# Tuning a minibinder against a Suppressor of forked domain protein

The starting design is an 81-residue helical minibinder that rests its third and fourth helices against a largely helical patch near the start of the target sequence. The target is a Suppressor of forked domain-containing protein from flowering plants (Mesangiospermae), possibly just one domain of it.

Target sequence: MPELLWKSYIDFEVAECEFEKARVLYGRLLDRTKHLKVWMSYAEFEAAAIDKESFDLSEEQKKQCIQRVRRVFEEALNYFRSSASDLKEETAMLLEKWLSLEASFGELGDVSLVHSKLPMRLKKRRQVSTVDDSFGIEEYIDYLFPEETQTSNLKILEAAYRWKKQKLSSEF

Starting binder: DKDLKIILKVIKILMKYFKGNSEAYKILEEIKEELNSDDPDVKKIVKLFLKFMKIIKEKKPKELRKIFSKLLDSFMDKYFD

Folding the sequences together gives this model.
Amino acid sequence: MPELLWKSYIDFEVAECEFEKARVLYGRLLDRTKHLKVWMSYAEFEAAAIDKESFDLSEEQKKQCIQRVRRVFEEALNYFRSSASDLKEETAMLLEKWLSLEASFGELGDVSLVHSKLPMRLKKRRQVSTVDDSFGIEEYIDYLFPEETQTSNLKILEAAYRWKKQKLSSEF
Amino acid sequence: DKDLKIILKVIKILMKYFKGNSEAYKILEEIKEELNSDDPDVKKIVKLFLKFMKIIKEKKPKELRKIFSKLLDSFMDKYFD
């Protein structure tokens, strides 16, 4: 309910061409809730200037609009990475939206910018207990982001070091 | 309560402007009455604001829109901190 009023207020200011006030209002809304849909709405607001005015905008103005879109996604990604890292599916959805918008920018877009941030989608299985003495298999999607891959490589290196140390001990 | 006094004052200004529109005026009156009650139902007030916004969406003077923007800002600030 409050989000609906916040969005209606933002839409009111956008309709009045008060774009800086709309940005202030998105900031206030994000102070209260960091929900994925708010970040996506904000990014779409910044992208709309490109679509609506592309015939009238200079290339420099289009680049400025694209930079504002990128800033919104960078802020959202920073939030998810630092404060909501367990929301992996939401982070993946954010990045897919970003990829879609970069593709829509045509030659000014940069899909490779976003591709480097995408997670690997891992199909995993786990055993779940049931009430009747049987076990079920549940498939689920886990997401491995590039920053986690670096951490995983360090853990692999640590395990390899321990194994090597143990092997050297047994040769003597 | 300074924040409530400001909100009510702005509502009264808007009510003067909308005397010629009985539907919009009545909605503002309901918001004012609910805000003055002992235990305001914030969800009801939100619904009334949404209804009011649908009615007044088009072709209003710039000063009126600034006044309404101040009302929303003050209300959201007080009840959704």

Binder residues V46, L50, F75 and M76 gather around target L5, while L72 lies against target Y9, and M53 and F68 meet target F12. Toward the binder's tail, D73, D77 and D81 form salt bridges with target R28 or R32.

All structures and binding effects here are computed predictions rather than measurements. Each trial is compared with the parent sequence, the best design so far. Residues belong to the binder unless labelled as the target's.

## Trial 1: L to V at position 50

True or false: L to V at position 50 weakens binding.

Result: True, predicted binding is weaker. In helix 3, L50 rests against target L4 and L5. The variant has no reliable bound arrangement, but the shorter valine plausibly fails to reach these leucines.

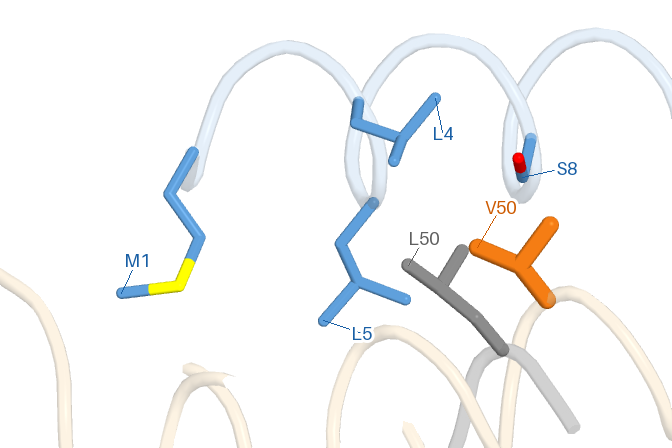
L to V at position 50 near target M1, L4, L5 and S8, with the old side chain gray, the new one orange and target residues blue. Throughout, dashed lines are the polar contacts of just the one model drawn; the discussion ignores those that don't recur across predictions.

## Trial 2: F to L at position 80

After F to L at position 80, does the binder hold the target more or less avidly?

Result: Far more avidly, by prediction, and this becomes the parent sequence. Both residues, at the end of helix 4, touch target P2 and make a backbone hydrogen bond with target R32.

Elsewhere, M76 gains contact with target Y9, D81 gains a salt bridge with target R28, and R65 switches its bridge from target E16 to E13. The smaller leucine may let the whole helix settle better.

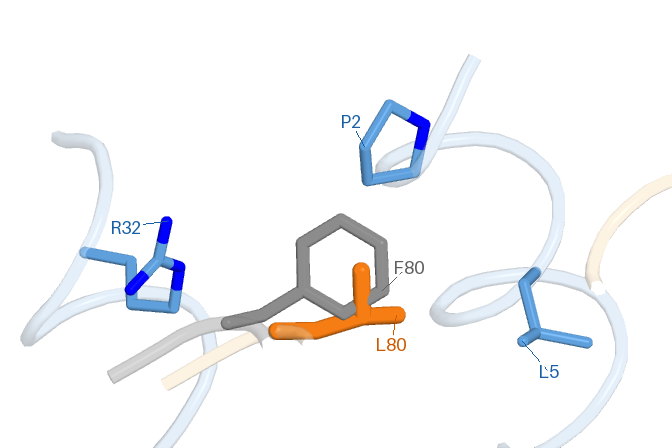
F to L at position 80, with target P2, L5 and R32.

## Trial 3: S to I at position 69

Would you keep or drop S to I at position 69?

Result: Drop it; predicted binding suffers badly. S69, in helix 4, sits against target Y9 and hydrogen-bonds with target Y9 and E13. The variant cannot be placed with confidence, perhaps because isoleucine removes the hydroxyl and crowds a tight spot.

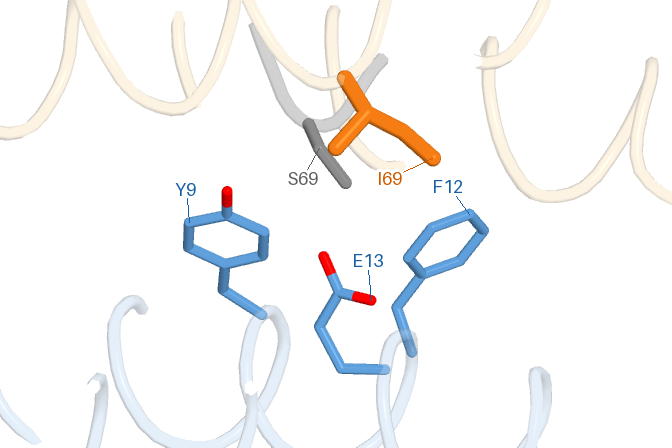
S to I at position 69, with target Y9, F12 and E13.

## Trial 4: L to M at position 72, D to N at position 81

Weaker or stronger: the binder with L to M at position 72 and D to N at position 81?

Result: Stronger, as modelled, and both substitutions join the parent sequence. M72 keeps leucine's contact with target Y9. The terminal N81 gives up the salt bridge with target R28 and only grazes target R32, while M53 loses contact with target F12. Flexible methionine may fit the tyrosine ring better, but the contacts show no clear gain, and neither substitution can be credited alone.

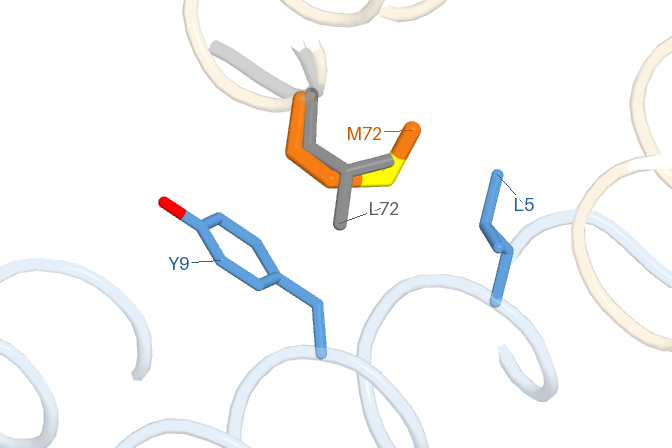
L to M at position 72, with target L5 and Y9.

## Trial 5: E to K at position 29, M to L at position 76

Is binding enhanced by E to K at position 29 with M to L at position 76?

Result: No, predicted binding is essentially unaltered, so the parent sequence stays. Position 29, in helix 2, has no lasting target contact with either charge. In helix 4, L76 keeps methionine's contacts with target W6 and Y9 but loses target L5.

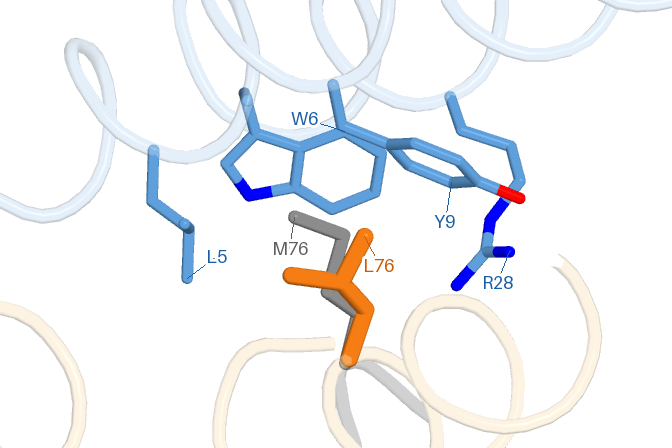
M to L at position 76, with target L5, W6, Y9 and R28.

## Trial 6: P to N at position 61

Can you tell whether P to N at position 61 damages the interface?

Result: Yes, binding is expected to suffer. Neither residue at this loop position steadily touches the target. Elsewhere, M53 and K57 gain contact with target F12 and R65 bridges to target E16, while F49 leaves target L5 and D73 stops packing against target Y9. Proline's rigidity may help align helices 3 and 4.

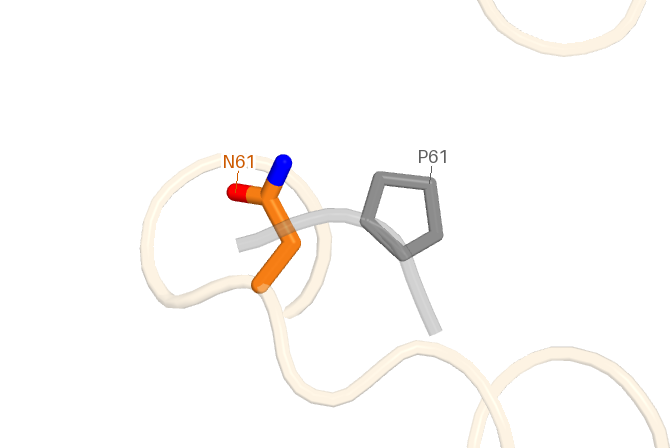
P to N at position 61, with the old binder overlaid on the new pose and no target residue nearby.

## Trial 7: E to Q at position 30

True or false: E to Q at position 30 weakens binding.

Result: False; computed binding barely shifts, and the parent sequence stands. Neither residue at this helix 2 position engages the target, which probably makes the charge dispensable. M72 picks up contact with target L5, to no evident benefit.

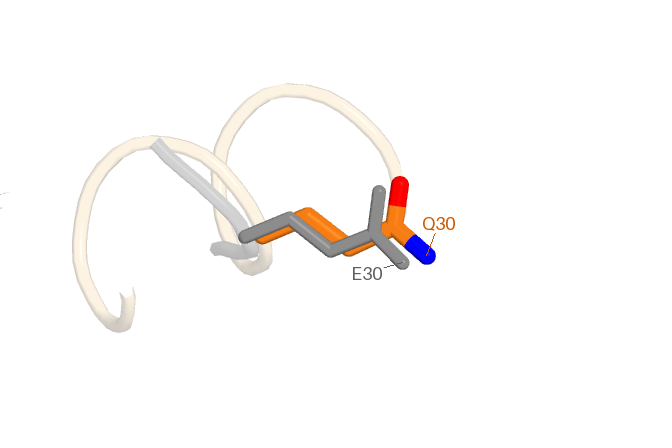
E to Q at position 30, with no target residue close enough to draw.

## Trial 8: R to K at position 65, M to L at position 76

After R to K at position 65 and M to L at position 76, is binding more or less avid?

Result: Apparently neither; predicted binding looks unchanged, and neither substitution is kept. In helix 4, K65 still touches target E16 and bridges to target E18, but lacks arginine's contact with target F12 and bridge to target E13. L76 again loses target L5. A positive charge may be enough beside these glutamates.

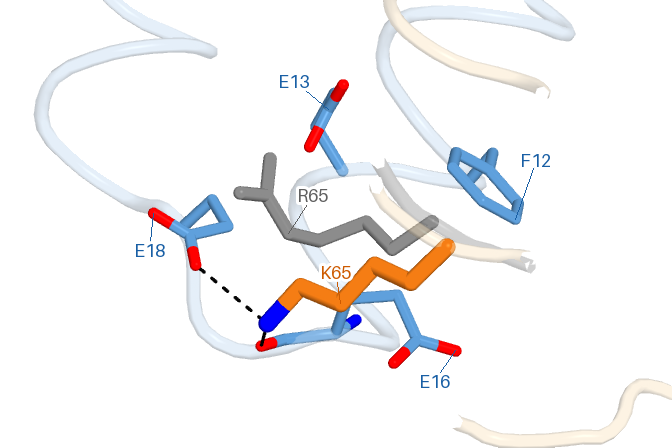
R to K at position 65, with target F12, E13, E16 and E18.

## Trial 9: K to P at position 54

Would you keep or drop K to P at position 54?

Result: Either way; modelled binding hardly moves, so the parent sequence stays. Position 54 has no consistent target contact before or after. Nearby K57 gains contacts with target S8 and F12, while R65 trades its bridges with target E13 and E18 for target E16. Proline usually disrupts helices, and the contacts don't clearly explain why helix 3 tolerates it.

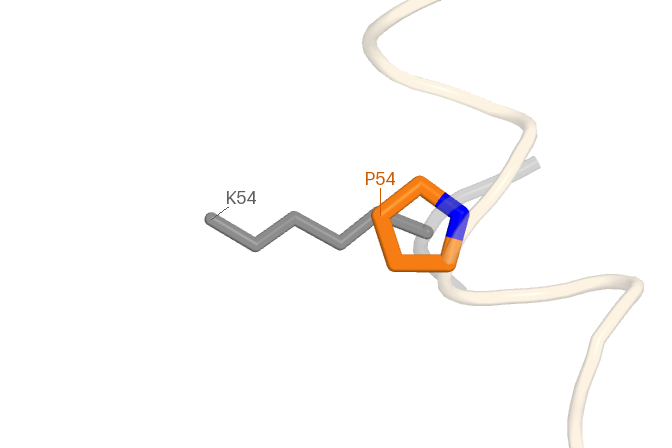
K to P at position 54, with no target residue nearby.

## Trial 10: V to I at position 46

Weaker or stronger: the binder with V to I at position 46?

Result: Neither, by prediction, and valine stays. In helix 3, I46 retains contact with target L5 and also reaches target P2, but F49 loses target L5. The gain and loss may cancel.

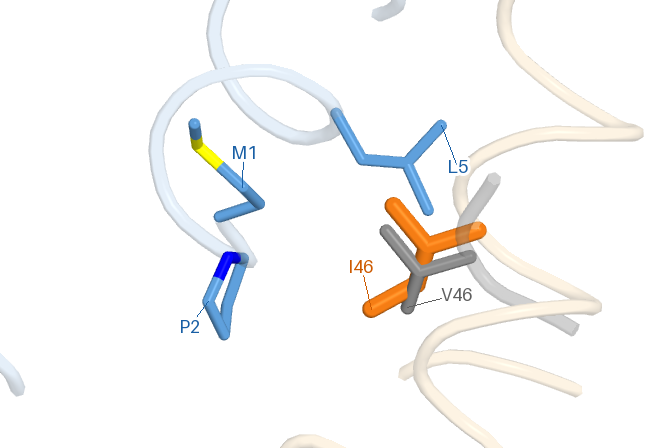
V to I at position 46, with target M1, P2 and L5.

## Trial 11: M to Q at position 76

Is binding enhanced by M to Q at position 76?

Result: No, predicted binding is greatly diminished. Q76 touches target W6 and Y9 but loses target L5, which M72 now reaches. Leucine loses the same contact in trials 5 and 8 without apparent harm, so the likelier cause is burying a polar amide against a hydrophobic surface.

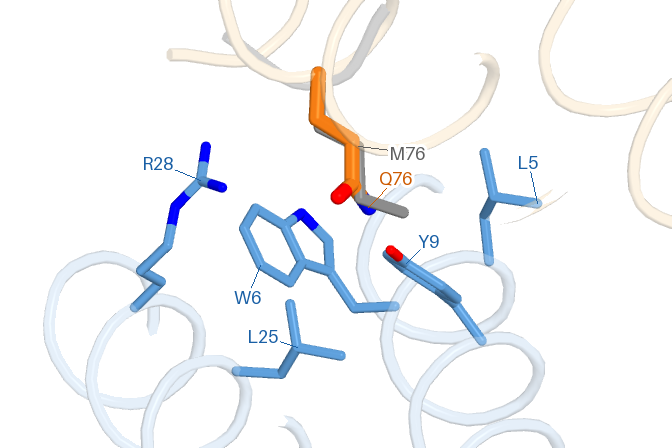
M to Q at position 76, with target L5, W6, Y9, L25 and R28.

## Trial 12: F to Y at position 75, M to S at position 76

Can you tell whether F to Y at position 75 with M to S at position 76 damages the interface?

Result: Yes, binding is expected to suffer severely. In the parent sequence, both helix 4 neighbours touch target L5, and M76 also covers target W6 and Y9. The variant yields no dependable pose. Both substitutions bring hydroxyls to a greasy patch, but this trial cannot separate their effects.

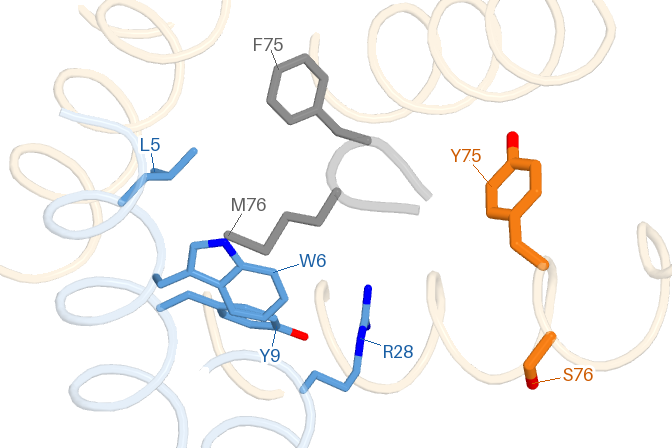
F to Y at position 75 and M to S at position 76, overlaid on the earlier design's pose with target L5, W6, Y9 and R28.

## Trial 13: F to Y at position 75

True or false: F to Y at position 75 alone weakens binding.

Result: True, predicted binding is far weaker even with M76 intact. F75 leans on target L5, whereas the tyrosine variant has no trustworthy placement. The added hydroxyl may lack room or a hydrogen-bond partner.

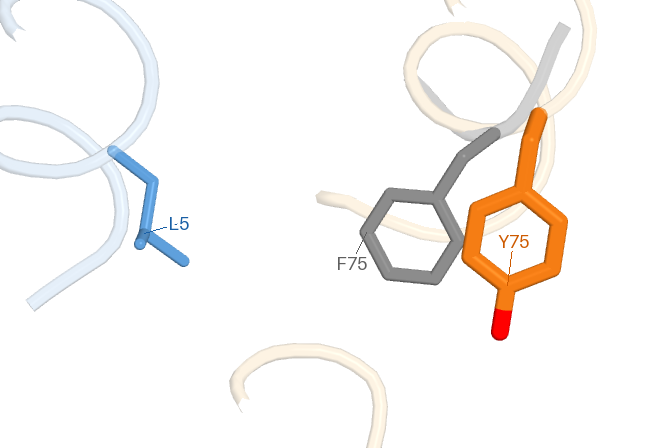
F to Y at position 75, with target L5.

## Trial 14: V to L at position 46, F to Y at position 49

After V to L at position 46 and F to Y at position 49, is binding more or less avid?

Result: Much less avid, the predictions suggest. V46 and F49 both meet target L5 from helix 3, and the variant's position on the target is uncertain. Leucine's different branching, tyrosine's hydroxyl or both could upset this cluster.

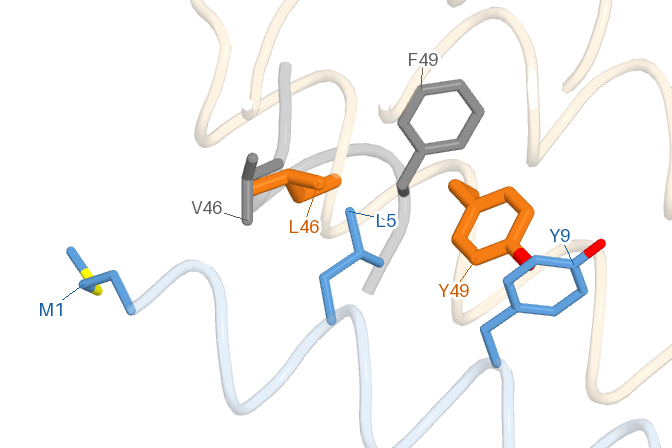
V to L at position 46 and F to Y at position 49, with target M1, L5 and Y9.

## Trial 15: M to F at position 72, D to K at position 73

Would you keep or drop M to F at position 72 with D to K at position 73?

Result: Drop the pair; computed binding falls sharply, and no convincing pose emerges. In the parent sequence, both helix 4 residues touch target Y9. D73 also hydrogen-bonds to that tyrosine and bridges to target K21 and R28. Lysine could repel those positive residues, and rigid phenylalanine could crowd the tyrosine, but neither is tested alone.

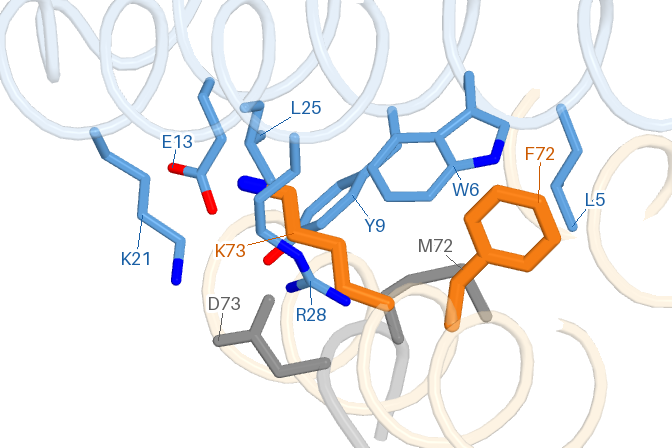
M to F at position 72 and D to K at position 73, overlaid on the earlier design's pose with target residues including Y9, K21 and R28.

## The final design

The best design comes from trial 4 and is predicted to bind far better than the start. It carries L to M at position 72, F to L at position 80 and D to N at position 81.

Final binder: DKDLKIILKVIKILMKYFKGNSEAYKILEEIKEELNSDDPDVKKIVKLFLKFMKIIKEKKPKELRKIFSKLMDSFMDKYLN

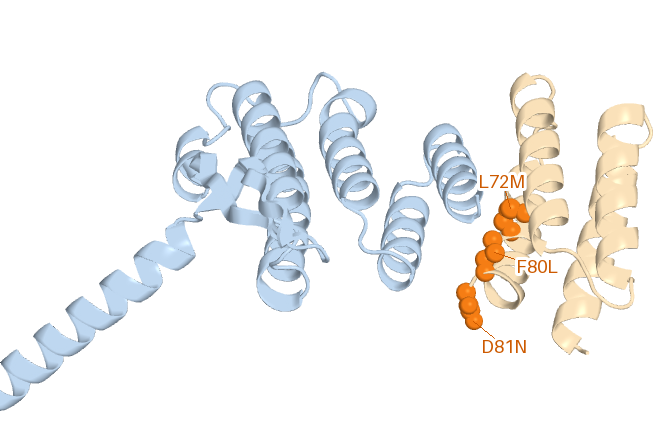
The final complex, with the target pale blue, the binder pale orange and side chains that differ from the start as orange spheres.

## What this target wants from a binder

The predictions favor a close-fitting hydrophobic surface over target L5, W6, Y9 and F12, supplied by V46, F49, L50, M53, I56, F68, M72, F75 and M76. They prefer leucine to valine at position 50, and leucine to phenylalanine at position 80, beside target P2. Isoleucine at 46 and leucine at 76 appear tolerated.

Around that core, the favored design has a small hydrogen-bonding serine at 69, a positive residue at 65 facing the target's glutamates, and aspartates at 73 and 77 facing target R28. Proline at 61 is also preferred, despite making no steady contact.

The predictions argue against polar groups at 75 or 76 and bulky isoleucine at 69. They also disfavor pairing leucine at 46 with tyrosine at 49, or phenylalanine at 72 with lysine at 73.